Q: The target is a putative 3-methyladenine DNA glycosylase from Actinomycetes: MDRELFLSPALEVAPRLLGATLSVTGDDGLGSAGTVAIRITEVEAYHGVGTPGPYDPGSHSKDRRTERNASMFGPPGHAYVYFSYGMHFALNMVCSPEGTASGVLIRAGEVVEGGEIAQRRRSAKRGGATVPQHMLARGPGNVAAALGIARETHDGLDLFEAPFAVARDGAVSGRITSGPRVGVAGEAGGPAFPWRFWLADEPSVSAFRPGRGAPKPPRRERSPR

The starting design is an 82-residue minibinder: MDELWKDLGFKSKEEYEKFREKVRKFFKEKGLKINEEKMELLDKFLVVKAHFDDEEIPIKAKKLFGLTYKEFKEVIEIYQES

This is the structural model for those sequences.
Amino acid sequence: MDRELFLSPALEVAPRLLGATLSVTGDDGLGSAGTVAIRITEVEAYHGVGTPGPYDPGSHSKDRRTERNASMFGPPGHAYVYFSYGMHFALNMVCSPEGTASGVLIRAGEVVEGGEIAQRRRSAKRGGATVPQHMLARGPGNVAAALGIARETHDGLDLFEAPFAVARDGAVSGRITSGPRVGVAGEAGGPAFPWRFWLADEPSVSAFRPGRGAPKPPRRERSPR
Amino acid sequence: MDELWKDLGFKSKEEYEKFREKVRKFFKEKGLKINEEKMELLDKFLVVKAHFDDEEIPIKAKKLFGLTYKEFKEVIEIYQES
Repeated sequence: MDRELFLSPALEVAPRLLGATLSVTGDDGLGSAGTVAIRITEVEAYHGVGTPGPYDPGSHSKDRRTERNASMFGPPGHAYVYFSYGMHFALNMVCSPEGTASGVLIRAGEVVEGGEIAQRRRSAKRGGATVPQHMLARGPGNVAAALGIARETHDGLDLFEAPFAVARDGAVSGRITSGPRVGVAGEAGGPAFPWRFWLADEPSVSAFRPGRGAPKPPRRERSPR
Repeated sequence: MDELWKDLGFKSKEEYEKFREKVRKFFKEKGLKINEEKMELLDKFLVVKAHFDDEEIPIKAKKLFGLTYKEFKEVIEIYQES
């Protein structure tokens, strides 16, 4: 995968990330050291201040740079990790030239390496309950948990250098589908912003849930599962 | 900053306060307690619930708020309709 891809706006980058492998290597301090890799199956694009194209009221950086979202204005091909309201981490890949804010939220993937590590991390958060393989990294919070990502350790890091690696081993083998973003409030969560992209028929893809006040899509899509 | 009510998708603080009053009434009718701290935690959970898998939602609703899944869905209806 070419770093120069990330110089494009998030809306152009997002569908090209489907089928790519994202890996993180690290030690969680509890005996779960090693590499976990996911094949990315679901993403969402977010455009902020300075990004060409329509205004995105759903973006963290829609109006201005803040201390919370500063990494989103950083160099392309870097991680933007945030701790969403104290409940979970979410991983974004920074897009567009430095100083311009756009990013791709990694919503889901299939764990393809380090499944035992991902299982231990996910099970620990569920009282030891076994998580089905296809659900290990289904949903943005689960992606971050399975990969062992935290803001304090991973925000702002280069996706092309350790502990990260991003690669594509071939052409995307699934059908790319698009639609409204999951849980985004108002018009930004409606059909005017079909900025969620996923591989059809992949069981790791998360379920759609409409945001408050979002216009209804013409027909509710079935979960790809 | 203090963008929580905007992240919830309300167009004004007045609409947001009406929502909060309906939630407090709902909790009172169920015999459940909700203070300001737990109300703010509920607001945060409503924003981020899209980032949790469907199986996790009932577990968190019960753990954080003492709500059954049916009761949490009633809160979702209040939120969506307010």

Where do they meet?

A: Every structure and outcome here is a computed prediction, with nothing measured in an experiment. The binder's third helix lies against target Ser84, Tyr85, Met87 and His88. Just beyond it, an acidic stretch from binder Asp53 to Glu56 faces target Arg122, Arg126, Arg138 and Arg209. The binder's first loop and C-terminal end meet target Arg212.

Q: Taking the best design so far as the parent each time, what does T68S do?

A: It is predicted to be neutral, so the parent stays. Neither threonine nor serine at this binder loop position keeps in contact with the target.

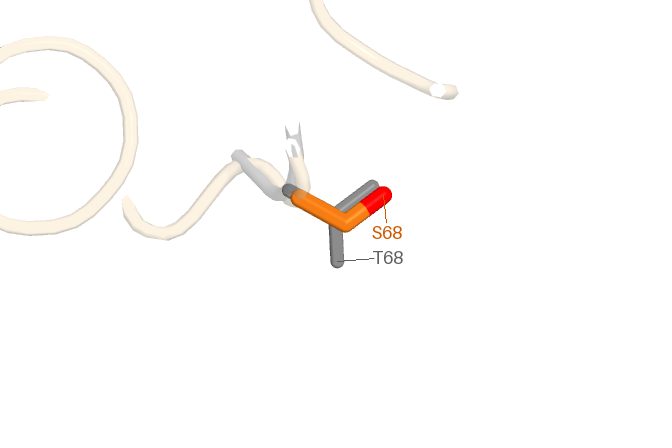
T68S has no target residue near enough to draw; close-ups show the old side chain in gray, the new in orange and target residues in blue. Dashes in these pictures mark polar contacts in a single prediction; the description keeps to bonds found in a majority of the models.

Q: What about H51F, in the third helix?

A: The mutant ranks level with the parent and is set aside. Phenylalanine loses the hydrogen bond to target His88 but still rests against His88 and Pro140, keeps the backbone bond to Gly141 and reaches Leu105. Added nonpolar contact may offset the lost bond.

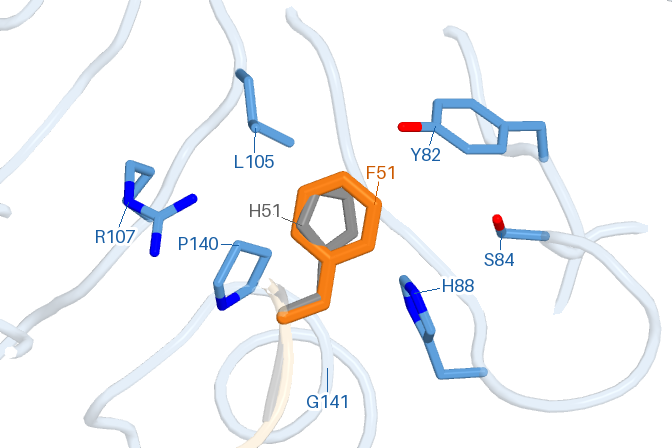
H51F with target His88, Leu105, Pro140 and Gly141.

Q: And D53K, in the following loop?

A: It is predicted to be strongly deleterious. Binder Asp53 forms a salt bridge with target Arg138, whereas the mutant cannot be placed reliably on the target. A positive charge is probably repelled by this arginine-rich surface.

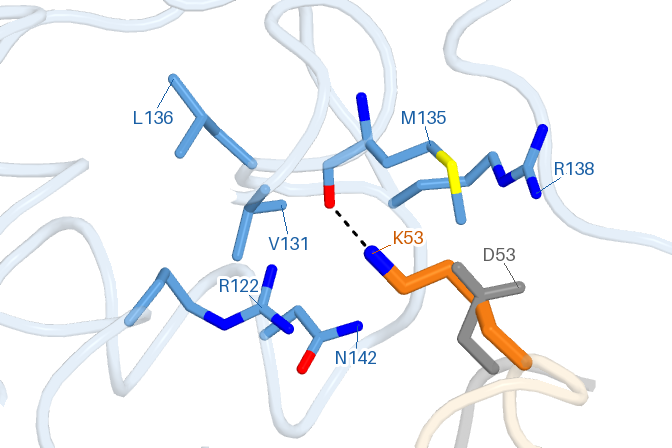
D53K with target Arg122, Met135, Arg138 and Asn142.

Q: How does S82A fare?

A: The ranking hardly moves, and Ser82 stays. The binder's last residue hydrogen-bonds to target Arg212 through its backbone, which alanine does too.

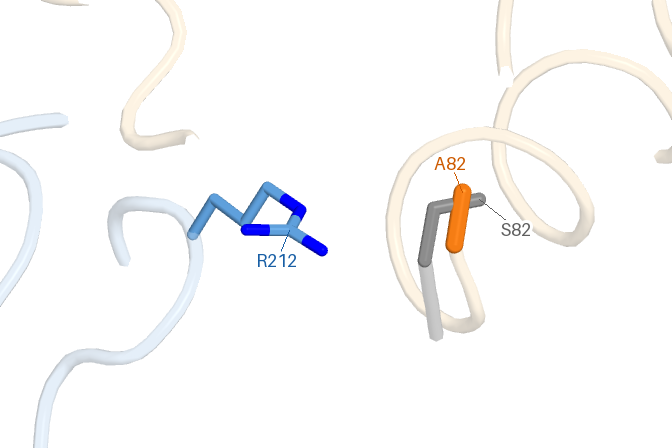
S82A beside target Arg212.

Q: What happens with L64M, in the fourth helix?

A: This is also predicted to be neutral and is not kept. Leucine only grazes target Met87, while the longer, flexible methionine settles against it, but the closer contact brings no evident benefit.

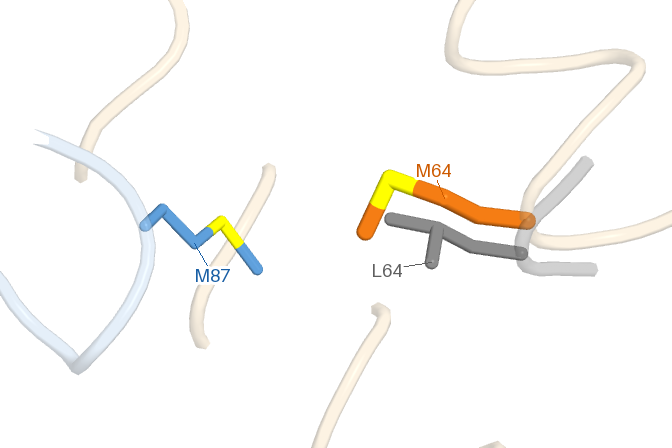
L64M beside target Met87.

Q: What does D53T do?

A: The modelled interface deteriorates. The salt bridge to target Arg138 gives way to glancing contacts with Arg138, Asn142 and Arg209, and binder Val48 loses touch with target His88. Removing the charge costs less than reversing it did, which suggests that this position needs an acid.

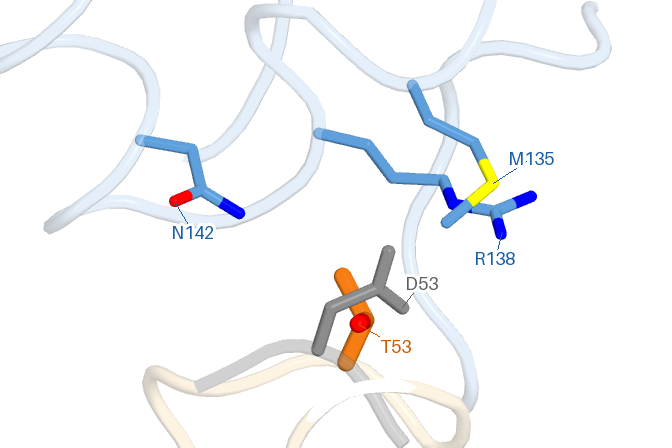
D53T with target Met135, Arg138 and Asn142.

Q: And F52R, in the same loop?

A: It ranks lower than the parent. Binder Phe52 lies against target Met87 and His88. Arginine keeps the backbone bond to target Arg209 but replaces that packing with a hydrogen bond to the Met87 backbone, and binder His51 loses its bond to target His88. The polar contact seems a poor substitute for the ring.

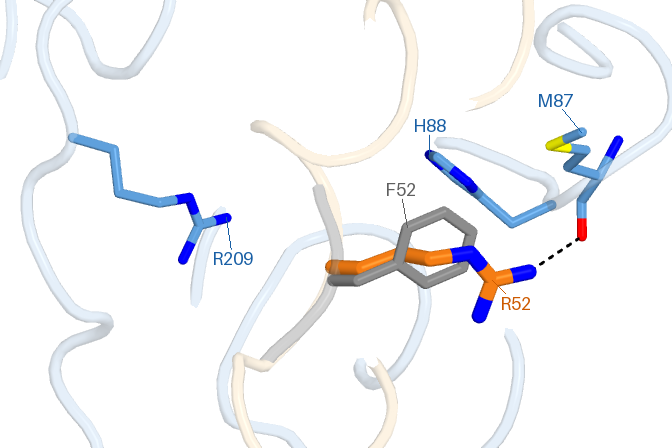
F52R with target Met87, His88 and Arg209.

Q: What about F10D, in the first loop?

A: The mutant ranks far lower. Binder Phe10 rests against target Arg212, and with aspartate no dependable arrangement of the complex emerges. An acid might look like a natural partner for arginine, but the ring probably supplies a flat packing surface or supports the loop's shape.

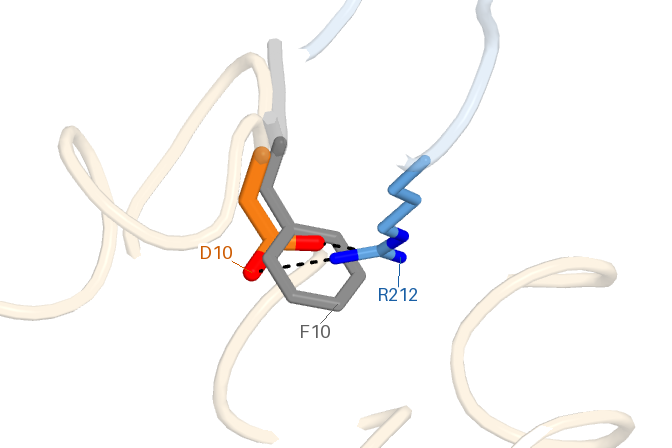
F10D beside target Arg212.

Q: How do D7I, V48L and F52W do together?

A: The combination is predicted to be deleterious. In the binder's first helix, Ile7 loses aspartate's hydrogen bond to target Tyr85 and only brushes Tyr85 and Ala185. Binder Leu48 keeps valine's partners, while Trp52 leans on target Arg209 instead of Met87 and His88. Binder Lys49 loses its backbone bond to target Arg209, although it and Gln80 gain bonds to the backbone of target Pro210. No single mutation can be blamed, and the starting design remains the parent.

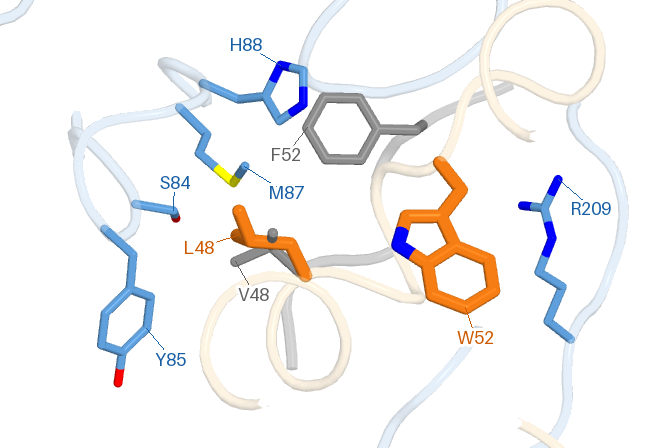
V48L and F52W with target Ser84, Tyr85, Met87, His88 and Arg209.

Q: What does H51N do?

A: The modelled interface improves, and this mutant becomes the parent. Asparagine retains histidine's hydrogen bond to target His88 and its contact with Pro140, and adds a hydrogen bond to Arg107. A compact amide can both donate and accept hydrogen bonds, which may suit this partly polar spot.

There are trades. The backbone bond to target Gly141 goes, binder Ala50 releases target Arg107 and Val182, and binder Phe52 leaves target Met87. Meanwhile binder Asp7 and Asp53 gain packing against target Tyr85 and Met135, respectively.

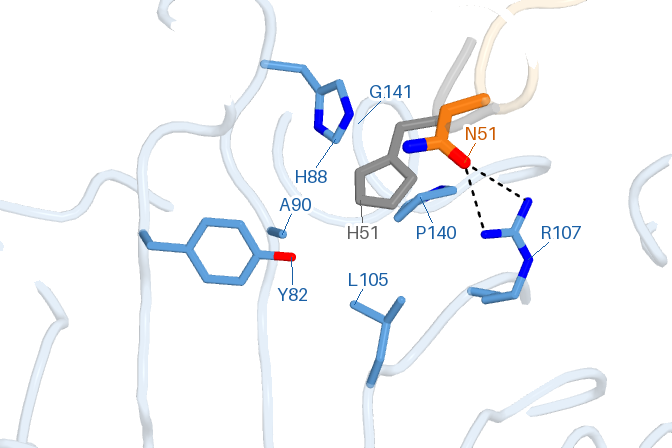
H51N with target His88, Arg107, Pro140 and Gly141.

Q: On that parent, what about F52L?

A: It ranks lower. Both residues make the backbone bond to target Arg209, so the position's own contacts do not explain the drop. Binder Leu41 does lose contact with target Met87, hinting that phenylalanine helps organize the neighboring packing.

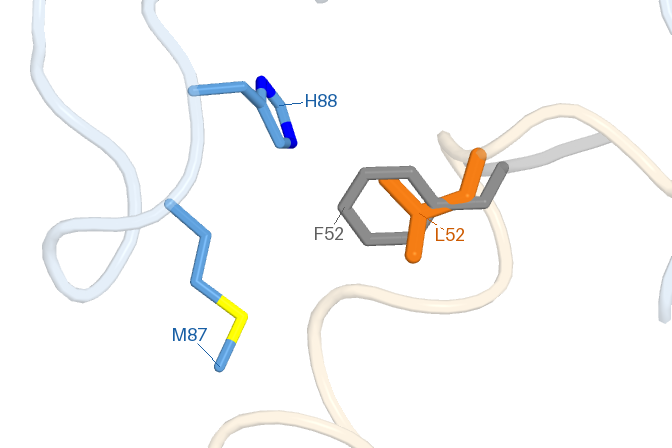
F52L with target Met87 and His88.

Q: And V48W, in the third helix?

A: The modelled interface deteriorates sharply. Valine nestles among target Ser84, Tyr85, Met87 and His88. Tryptophan reaches target His60 and Tyr82 and hydrogen-bonds to Ser84, but abandons Met87 and His88. Binder Asn51 loses its bond to target His88, and binder Asp53 switches from target Arg138 to Arg122. Although binder Phe52 regains target Met87, the bulky ring appears to push the interface out of register.

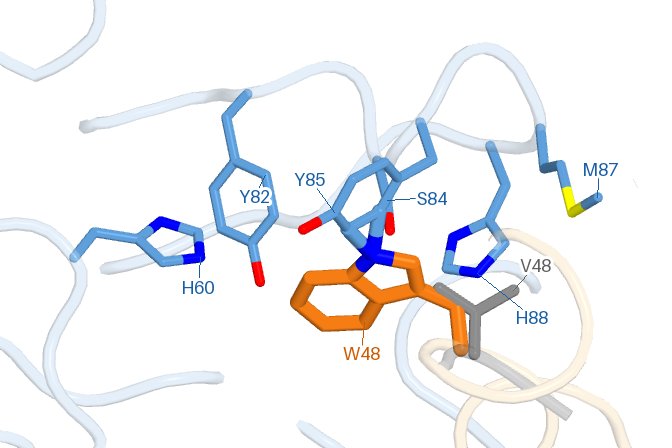
V48W with target His60, Tyr82, Ser84, Tyr85, Met87 and His88.

Q: What happens with K49W, one residue along?

A: It is predicted to be beneficial and joins H51N in the parent. Lysine scarcely reaches target Arg209, whereas tryptophan lies against it, and binder Glu55 gains contact with target Met135. Replacing a like charge with a broad aromatic face plausibly gives that arginine a better neighbor.

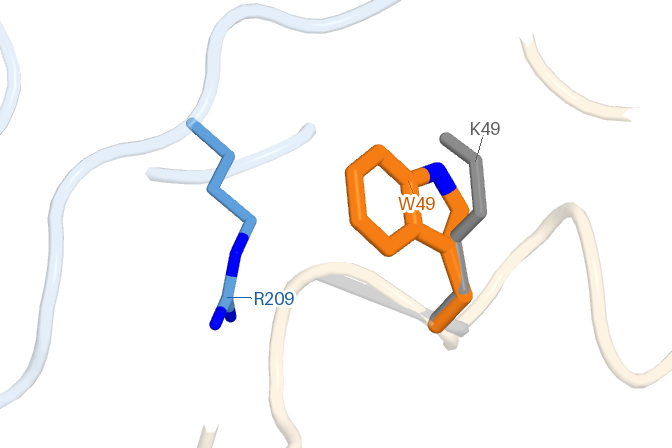
K49W beside target Arg209.

Q: How does V48N compare?

A: It ranks about the same, so valine stays. Asparagine preserves the contacts with target Met87 and His88 and adds hydrogen bonds to His88 and to Ser84, including its backbone. Binder Glu15 also gains a salt bridge to target Arg212. The new bonds may only repay the cost of taking a polar group out of water.

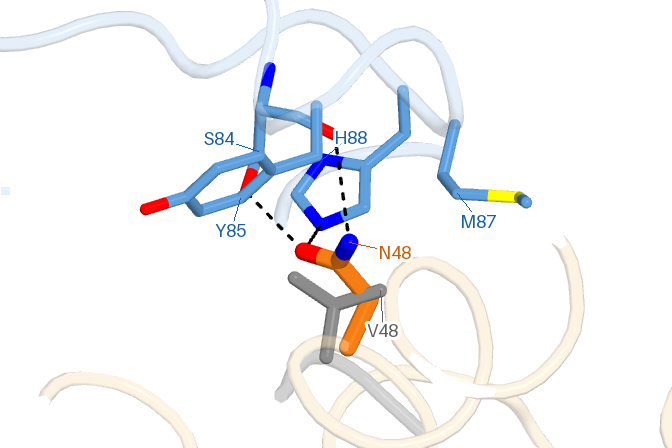
V48N with target Ser84, Tyr85, Met87 and His88.

Q: What about D53E, E55D and P58A together?

A: This mutant ranks higher and becomes the parent. Binder Glu53 keeps the salt bridge to target Arg138 and the contact with Met135, and its longer side chain also lies along Arg138. In the fourth helix, binder Asp55 still pairs with target Arg126 but no longer touches Met135. Neither proline nor alanine at binder position 58 makes lasting target contact, though alanine could steady the helix.

The bridge from binder Glu15 to target Arg212 appears here too, as it did in the neutral V48N mutant. The gain cannot be assigned to any one mutation.

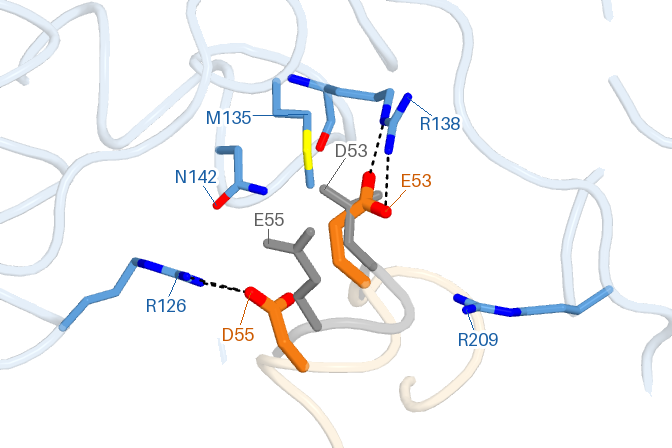
D53E and E55D with target Arg126, Met135, Arg138, Asn142 and Arg209.

Q: And N51D, D55E and F72M?

A: Together they are predicted to be neutral, and the parent stands. Binder Asp51 keeps the hydrogen bond to target His88 and turns the one with Arg107 into a salt bridge. Binder Glu55 loses the bridge to target Arg126, only skimming it and Met135. Position 72, in the binder's fifth helix, has no stable target contact before or after, while binder Leu64 gains contact with target Met87. Gains and losses may cancel, but their separate effects are unknown.

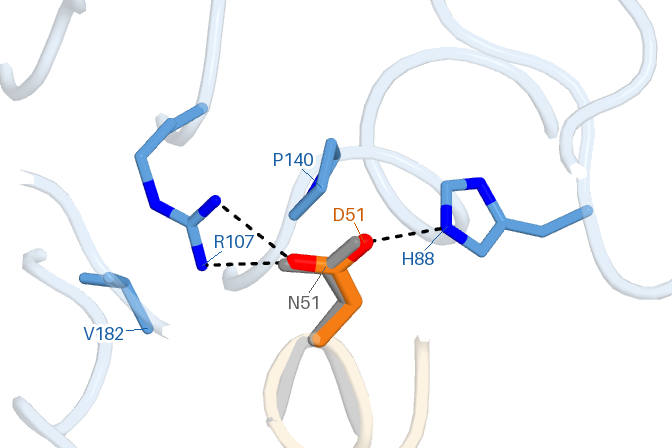
N51D with target His88, Arg107, Pro140 and Val182.

Q: Which design comes out best overall?

A: The one carrying K49W, H51N, D53E, E55D and P58A. It ranks far higher than the start, and its interface is predicted with confidence. Its sequence is: MDELWKDLGFKSKEEYEKFREKVRKFFKEKGLKINEEKMELLDKFLVVWANFEDDEIAIKAKKLFGLTYKEFKEVIEIYQES

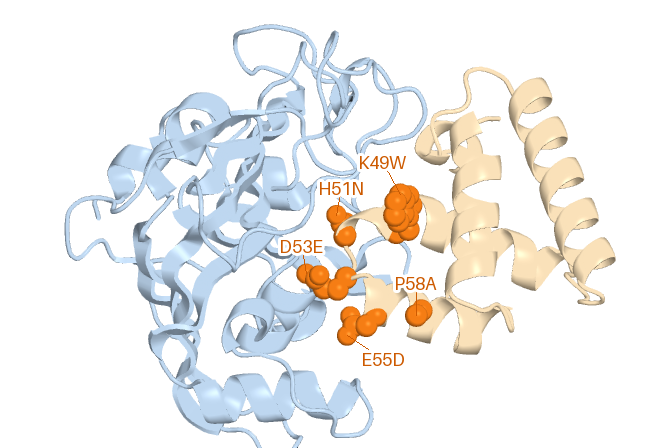
The final complex, with the target in pale blue, the binder in pale orange and side chains that differ from the start as orange spheres.

Q: What does this target want from a binder?

A: The predictions favor acids at binder positions 53 to 56, facing target Arg138, Arg209, Arg126 and Arg122, respectively, with the clearest evidence at 53. They also favor aromatic rings against arginines: binder Trp49 on target Arg209, and binder Phe10 on target Arg212.

Around target Met87 and His88, they favor a compact residue at binder position 48 and phenylalanine at 52, with a small polar side chain such as asparagine at 51 to link target His88 and Arg107. They argue against losing or reversing the charge at 53, placing tryptophan at 48, replacing Phe52 or putting aspartate at 10. Extra contacts alone, as with binder Met64 or Asn48, do not ensure better predicted binding.